# A nanobody on the loops and helices of a peroxiredoxin

The surface covered by this nanobody was a patch of loops and neighboring helices on a thioredoxin-dependent peroxiredoxin, with acidic and basic side chains scattered around a tryptophan. All structures and binding effects here were computed predictions rather than measurements.

Target sequence: MKSAPAFSLKNQDSKMVSLSDYDGQWLLLYFYPKDDTPGCTKEACNFRDWKEYLAEKGLEVVGISKDSPQSHSKFAQKHKLNFTLLSDPDAVVIKAYEAYGEKKMFGKTYLGIKRNSYLIDPKGQIVKSYLNVNPSKHISEITKDFENFIQN

Starting nanobody: QVQLVESGGGLVQAGGSLRLSCAASGFTFSIIVMGWYRQAPGKEREFVAAIQDRTGNAYYADSVKGRFTISRDNAKNTVYLQMNSLKPEDTAVYYCAVRARTSSTGVSFEKYWGQGTQVTVSS

The predicted pose of the binder on its target:
Amino acid sequence: MKSAPAFSLKNQDSKMVSLSDYDGQWLLLYFYPKDDTPGCTKEACNFRDWKEYLAEKGLEVVGISKDSPQSHSKFAQKHKLNFTLLSDPDAVVIKAYEAYGEKKMFGKTYLGIKRNSYLIDPKGQIVKSYLNVNPSKHISEITKDFENFIQN
Amino acid sequence: QVQLVESGGGLVQAGGSLRLSCAASGFTFSIIVMGWYRQAPGKEREFVAAIQDRTGNAYYADSVKGRFTISRDNAKNTVYLQMNSLKPEDTAVYYCAVRARTSSTGVSFEKYWGQGTQVTVSS
């Protein structure tokens, strides 16, 4: 297991949120390319719809992209998102989690934010990494894995 | 006005026990997590233990696991840290911390800190 890289980033209300704010709390930290695009919206809406269930099991969800706090606020209001979005405009945290690199689209390779997620335990350790996730399948994948972790 | 009042610190010989208490009051919105941190002279503040309000699940730093137990009373606004088999390395100021929501509908929260209580473990 690997210690999760620290962060201190503004949320959609422009308030600073740090990794240490989640001490004692299971955290799913997910990275996504851009607010209000089809795949990113589907992913966020799935987390929204499952938020109450995940919270009841003790799992908090936080999303990170390069978008500004104002963009996050608009995205959250539009889709009634009920979890924290953090702004990493210089991609410092994105790169520290290795969620930046080569991507393929229509046969072309370019650099961008990978759709990765990291399950972080209450002591700040990454216990599972999900690389290049499919937004349609990710929520069921996470719920199954998380339930197995809290049983032990 | 949010208040966190710690008590129960003191001087104890190695191998002994202490029970810390933190009474929390003045919260308008729900408490998410209650916990304890400690800071020894010349060191950074470190996580000790936490208990989630919603689930009741407790989590511990590796250095205290098996020796310390975090719990809440039925009133849910007081958190305890039972510290057994104390070692000189446990000497520190212990801080109560609470993470609570700042609104009924938003996602934002604040972390509140007590003033700290000294625990000194003599060899």

Numbering runs sequentially along each chain, without an antibody scheme. Each candidate was made from the template, meaning the best design up to that point, and compared with it. Every edit was in the nanobody.

## CDR2 and its neighbors

The first candidate combined Ile32Met, Gln52Leu and Arg54Val, and its predicted hold on the target was far looser. In CDR2, Gln52 had hydrogen-bonded to target Gln25 and the Gly58 backbone, while Arg54 formed a salt bridge with target Glu52. Leucine and valine side chains can do neither, which may explain why the candidate had no reliable placement. Ile32, in CDR1, had only grazed target Gln25.

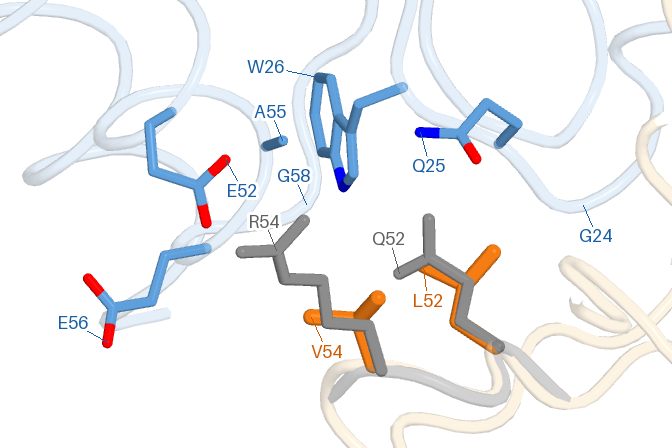
Arg54Val and Gln52Leu, laid onto the template's pose near target Gln25, Glu52 and Gly58, with old side chains gray, new ones orange and target residues blue. The close-ups each come from a single predicted structure, whose polar contacts are dashed; only those that persist from model to model count as bonds in the text.

Between Ser30Gly, Ile32Met and Ala50Ser together and the template, the predicted advantage went to the template. Position 30 stayed out of steady contact, Met32 rested on target Glu60, and Ser50 added a hydrogen bond to the target's Gly24 backbone. These look like gains, so the contacts did not explain the result.

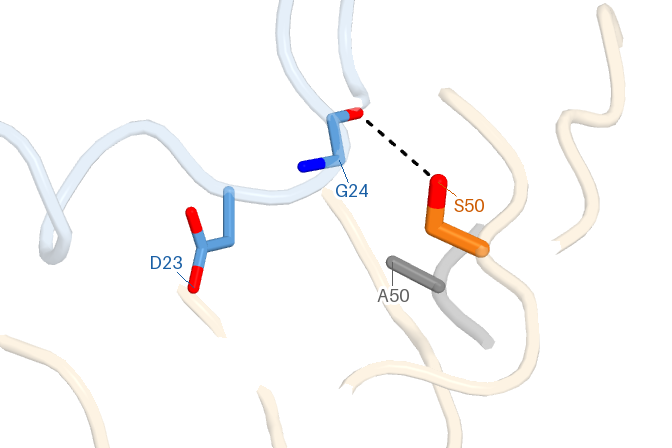
Ala50Ser beside target Asp23 and Gly24.

It seemed that Gln52Asn with Arg54Ser left predicted affinity far lower. No dependable pose emerged. Both replacements were polar but shorter, and serine lacked the charge for target Glu52, suggesting that polarity alone was not enough.

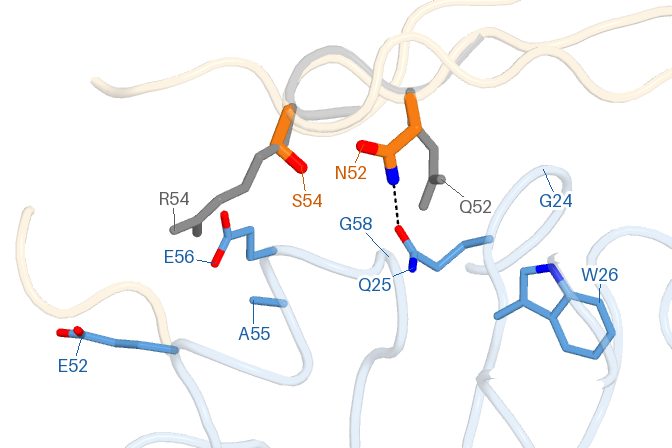
Arg54Ser and Gln52Asn near target Gln25, Glu52 and Gly58.

## CDR3 and the target's N-terminal region

Against the template, the candidate with Ser30Gly, Gln52Asn and Ser108Ile lost heavily on predicted affinity. Ser108, in CDR3, had hydrogen-bonded to target Asn11 and Asp13, which an isoleucine side chain cannot do. Position 52 was also shortened again, so the uncertain docking could not be pinned on either edit.

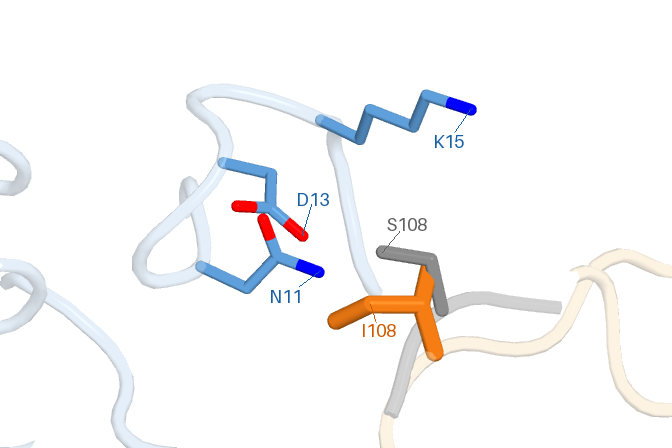
Ser108Ile near target Asn11, Asp13 and Lys15.

Built from the same template, the Arg101Val and Ser108Gly candidate was the weaker binder in the prediction. Valine removed a positive charge lying close to target Lys51, while glycine gave up the hydrogen bonds to target Asn11 and Asp13. Neither new residue kept steady contact, and any relief from repulsion apparently fell short of the cost.

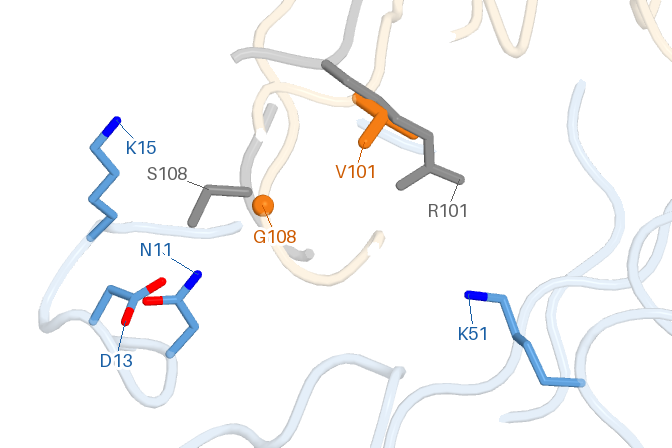
Ser108Gly and Arg101Val with target Asn11, Asp13, Lys15 and Lys51.

## The helical flank and the central loop

Applied to the template, Arg54Ser with Thr55Ile strongly disfavored predicted binding. Thr55 had merely brushed target residues 55 to 58, whereas Arg54 had supplied the salt bridge and lain against target Ala55 and Glu56. The pose became uncertain even with Gln52 intact, which cast suspicion on losing the arginine.

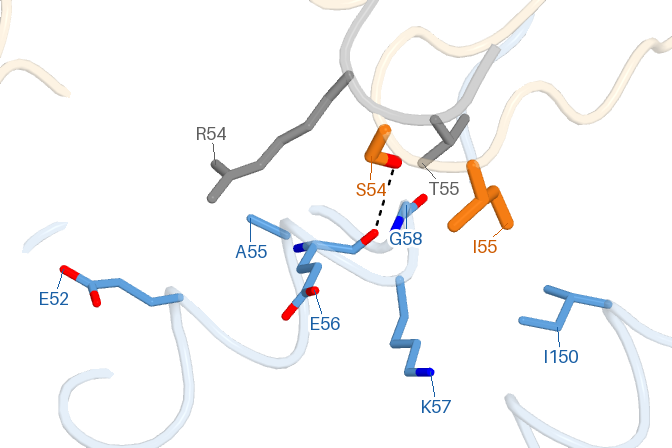
Arg54Ser and Thr55Ile near target Glu52, Ala55, Glu56 and Lys57.

The next edits were Gln52Asn, Arg54Ser and Glu110Tyr, and the modelled grip was much looser. Tyrosine removed the salt bridge from CDR3 Glu110 to target Lys15, and no clear pose remained. The other two edits had already fared badly as a pair, so this said little about position 110.

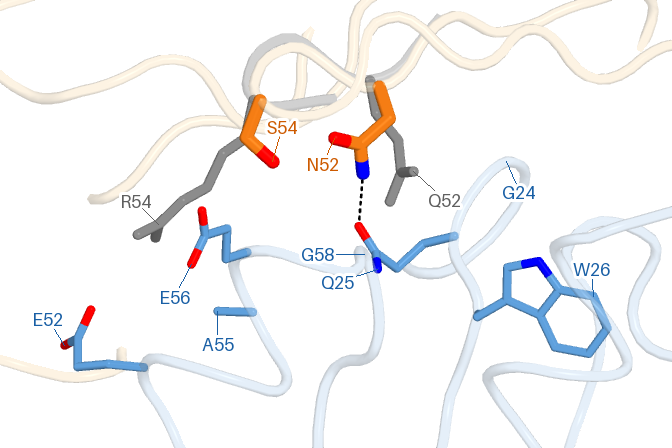
Arg54Ser and Gln52Asn with target Gln25, Glu52, Glu56 and Gly58.

Setting Val33Thr, Gln52Glu and Phe109Met against the template gave the template a large predicted advantage. Val33 had been marginal, but Phe109 had packed against target Val17, Asp21 and Tyr22, where a flexible methionine might fit less well. Glutamate kept the shape of Gln52 but lacked its donor for a backbone carbonyl. Either loss could have left the docking unresolved.

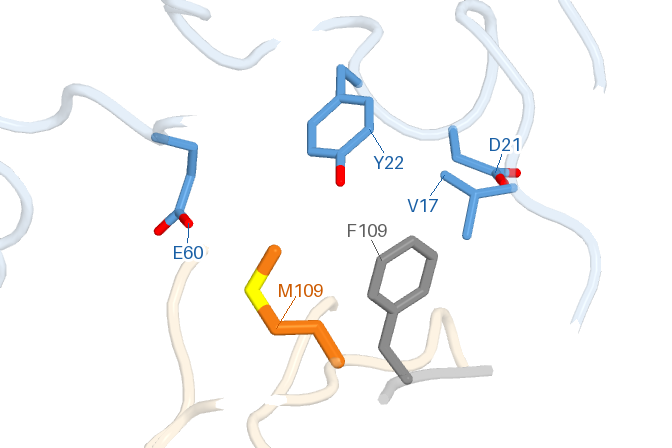
Phe109Met near target Val17, Asp21 and Tyr22.

## Around the target's tryptophan

Arg54Lys with Tyr59Met appeared to lower predicted affinity. Tyr59, in CDR2, had hydrogen-bonded to target Trp26 and packed against it, Gly24 and Pro122. Methionine offered neither ring nor hydroxyl, and the pose was unreliable. The setback was smaller than with other replacements of Arg54, perhaps because lysine kept the charge.

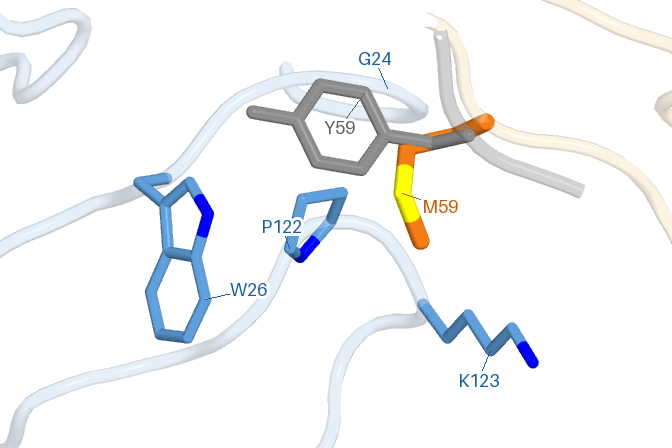
Tyr59Met near target Gly24, Trp26, Pro122 and Lys123.

The candidate with Arg54Pro and Tyr59Gln lost to the template by a wide margin in predicted affinity. Proline removed the charge facing target Glu52 and may have strained CDR2, while glutamine lacked the ring that had lain on target Trp26. The nanobody could not be placed with confidence.

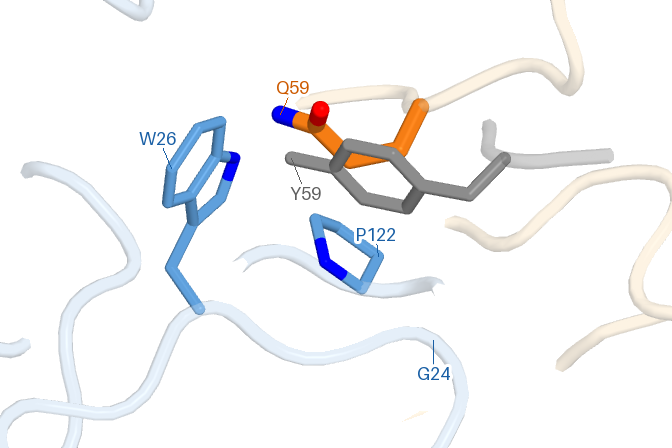
Tyr59Gln beside target Gly24, Trp26 and Pro122.

Made from the template, the Tyr59Gly and Ser108Asn candidate was predicted to be the stronger binder. Gly59 gave up the contacts with target Trp26 and only grazed Pro122. Asn108 kept the hydrogen bonds to target Asn11 and Asp13 and also packed against Lys15, while the nanobody's Asn57 gained a bond to the target's Lys57 backbone. These additions may have offset the missing ring, which was evidently dispensable in this setting. Both edits entered the template.

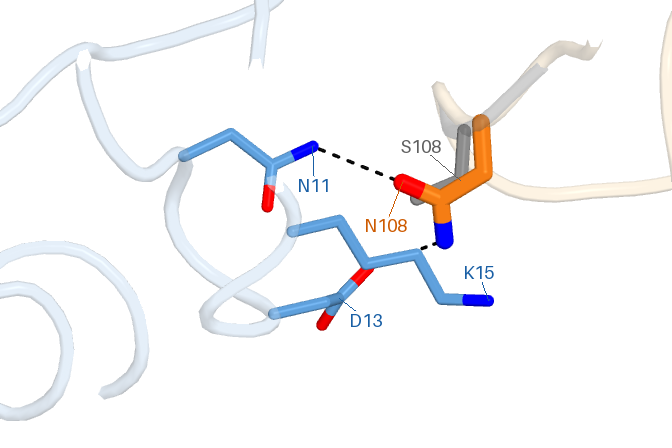
Ser108Asn with target Asn11, Asp13 and Lys15.

Applied to that template, Ala50Ser, Gln52Tyr and Gly59Tyr strongly favored predicted binding. Ser50 hydrogen-bonded to the target's Gly24 backbone, which alanine had scarcely reached. Tyr52 kept a bond to the target's Gly58 backbone, added one to the Trp26 backbone and packed against both residues. The restored Tyr59 again engaged target Trp26 and Pro122. Tyrosine plausibly suited this site by combining a broad packing face with a hydrogen-bonding tip.

The pose also shifted, and the nanobody's Arg54 lost its salt bridge to target Glu52. Ser50 had appeared in a weaker candidate earlier, so the credit belonged to the combination. All three edits were carried forward.

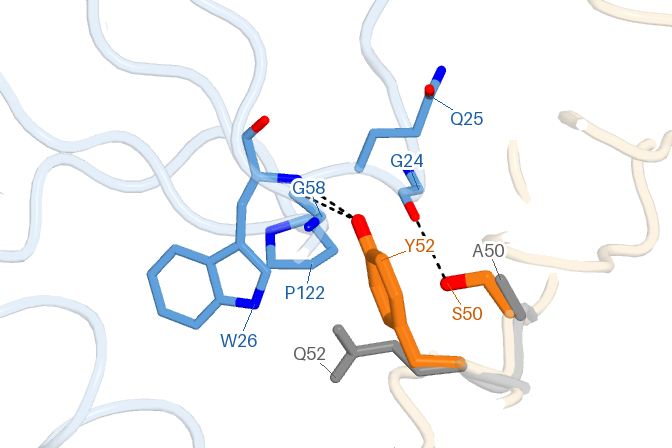
Gln52Tyr and Ala50Ser near target Gly24, Gln25, Trp26 and Gly58, with the old binder laid onto the new pose.

## Between the central loop and the acidic helix

With Tyr59Arg and Val107Gln, the predicted hold became far looser. Arginine replaced the ring on target Trp26 and Pro122, and might have been repelled by target Lys123. Val107, which by now packed against target Lys51 and Glu52, became longer and polar. No trustworthy pose remained to separate these effects.

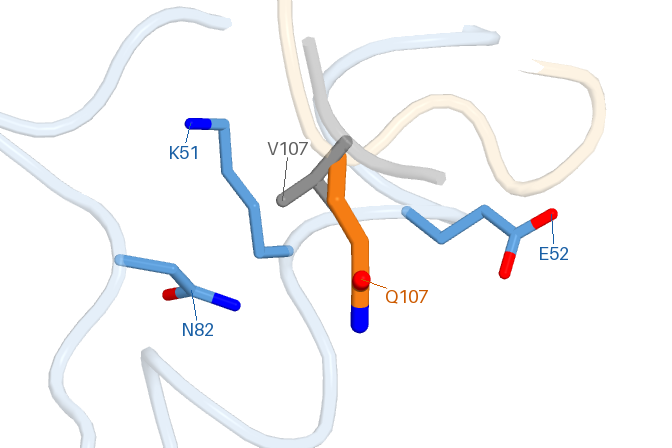
Val107Gln, laid onto the template's pose near target Lys51, Glu52 and Asn82.

For Ser50Ala and Arg101Ser versus the template, the predicted advantage lay overwhelmingly with the template. Alanine removed the hydroxyl facing the target's Gly24 backbone. Arg101, once close to a like charge, had formed salt bridges with target Glu52 and Glu56 in the shifted pose. Losing these polar anchors together probably left the docking ill-defined.

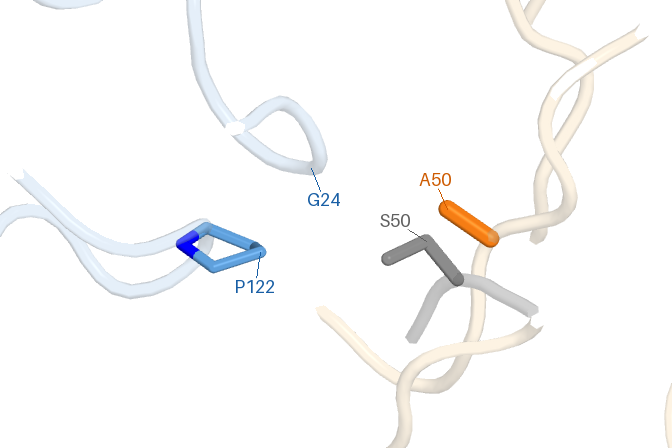
Ser50Ala near target Gly24 and Pro122.

Ser50Trp with Gly106Leu seemed to leave expected affinity far lower, with no convincing pose. Ser50 had sat directly against target Gly24, probably leaving no room for an indole. Gly106 had only skimmed target Glu52, but leucine could have restricted the shape of CDR3.

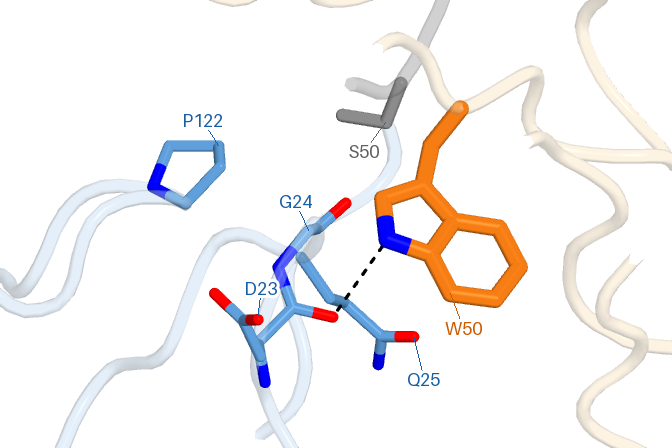
Ser50Trp near target Asp23, Gly24, Gln25 and Pro122.

Against the template, the Ile32Met and Lys111Arg candidate won on predicted affinity. Lys111, in CDR3, had hardly engaged the target, whereas Arg111 hydrogen-bonded to target Gln25 and the backbones of Asp21 and Asp23. A guanidinium group is well suited to reaching several acceptors at once. Met32 exchanged isoleucine's contact with target Glu56 for packing against Ala55, Gly58 and Glu60, and the nanobody's Arg54 gained a salt bridge to target Glu56. Met32 had also featured in weaker candidates, so its own contribution was unclear. Both edits joined the template.

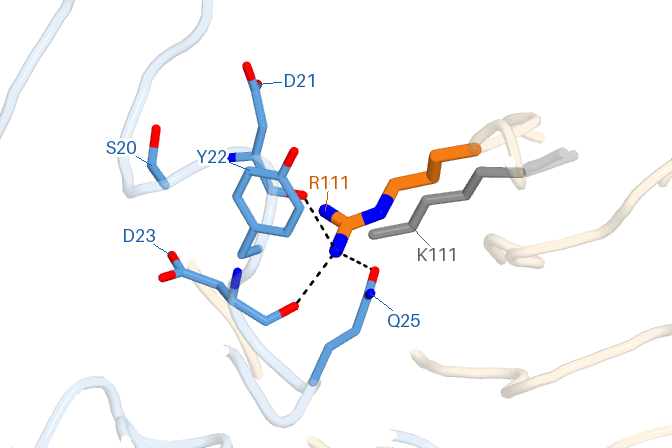
Lys111Arg with target Asp21, Asp23 and Gln25.

Derived from this template, the Ser50Asn and Arg99Tyr candidate was by far the weaker predicted binder. Arg99, in CDR3, had packed against target Gln25 and formed a salt bridge with Glu60, which tyrosine could not replace. Asparagine may also have crowded target Gly24, though the pose was too uncertain to tell.

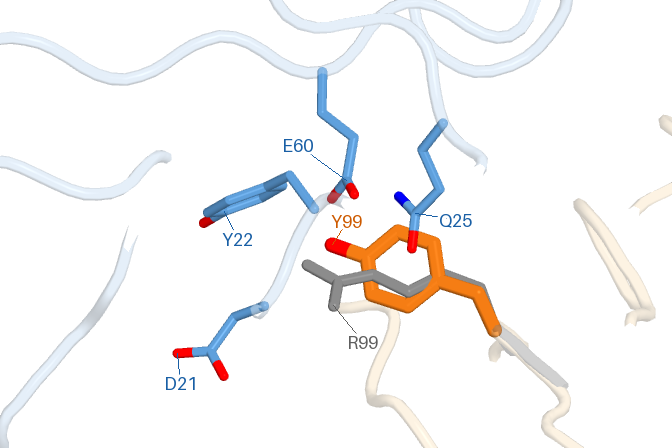
Arg99Tyr, laid onto the template's pose near target Gln25 and Glu60.

Introducing Tyr52Ile, Tyr59Phe and Val107Ser strongly disfavored predicted binding. Ile52 packed against target Lys57 and Gly58, but lost tyrosine's backbone hydrogen bonds and its contact with Trp26. Phe59 still lay on target Trp26 and Pro122, without the hydrogen bond. Ser107 kept valine's contacts with target Lys51 and Asn82 and added a bond to the Asn82 backbone. The losses at the two tyrosines therefore seemed the likelier cause.

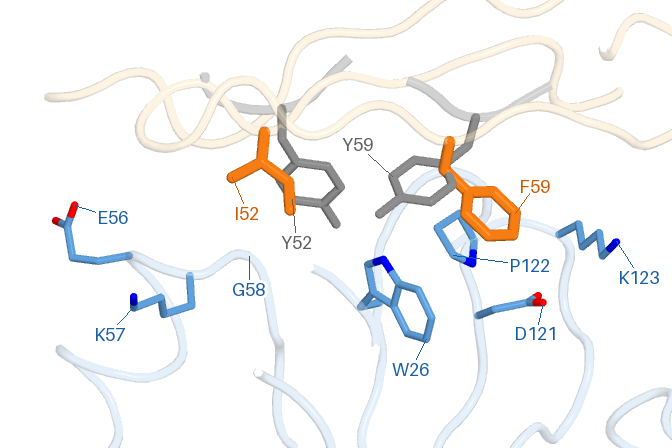
Tyr52Ile and Tyr59Phe near target Trp26, Lys57, Gly58 and Pro122.

## The whole interface

The best design was the template carrying Ile32Met, Ala50Ser, Gln52Tyr, Ser108Asn and Lys111Arg, with Tyr59 restored. It was predicted to bind far better than the starting nanobody, with a confidently modelled interface.

Final nanobody: QVQLVESGGGLVQAGGSLRLSCAASGFTFSIMVMGWYRQAPGKEREFVASIYDRTGNAYYADSVKGRFTISRDNAKNTVYLQMNSLKPEDTAVYYCAVRARTSSTGVNFERYWGQGTQVTVSS

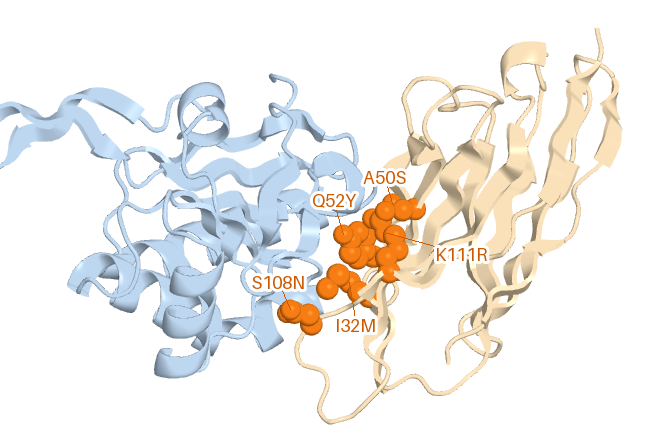
The final complex, with the target pale blue, the binder pale orange and side chains that differ from the start as orange spheres.

## What this target wants

Since edits always came in groups, the preferences at individual positions remain inferences. At the center, the predictions favored small or aromatic side chains able to hydrogen-bond: nanobody Ser50 against target Gly24, Tyr52 between target Trp26 and Gly58, and Tyr59 on target Trp26 and Pro122. Framework Tyr37 and Phe47 supported them by packing on target Asp23.

Around that center, the predictions favored arginines. Nanobody Arg54, Arg99 and Arg101 paired with target Glu56, Glu60 and Glu52, respectively, and Arg111 bound the target's backbone at Asp21 and Asp23. At the edges, nanobody Met32 lay across target Ala55, Gly58 and Glu60, Asn108 had come to hydrogen-bond with target Lys51, and Asp62 paired with target Lys123.

The predictions argued against anything larger than serine at nanobody position 50, aliphatic, shortened or acidic side chains at 52, and removing the positive charges that faced the target's glutamates.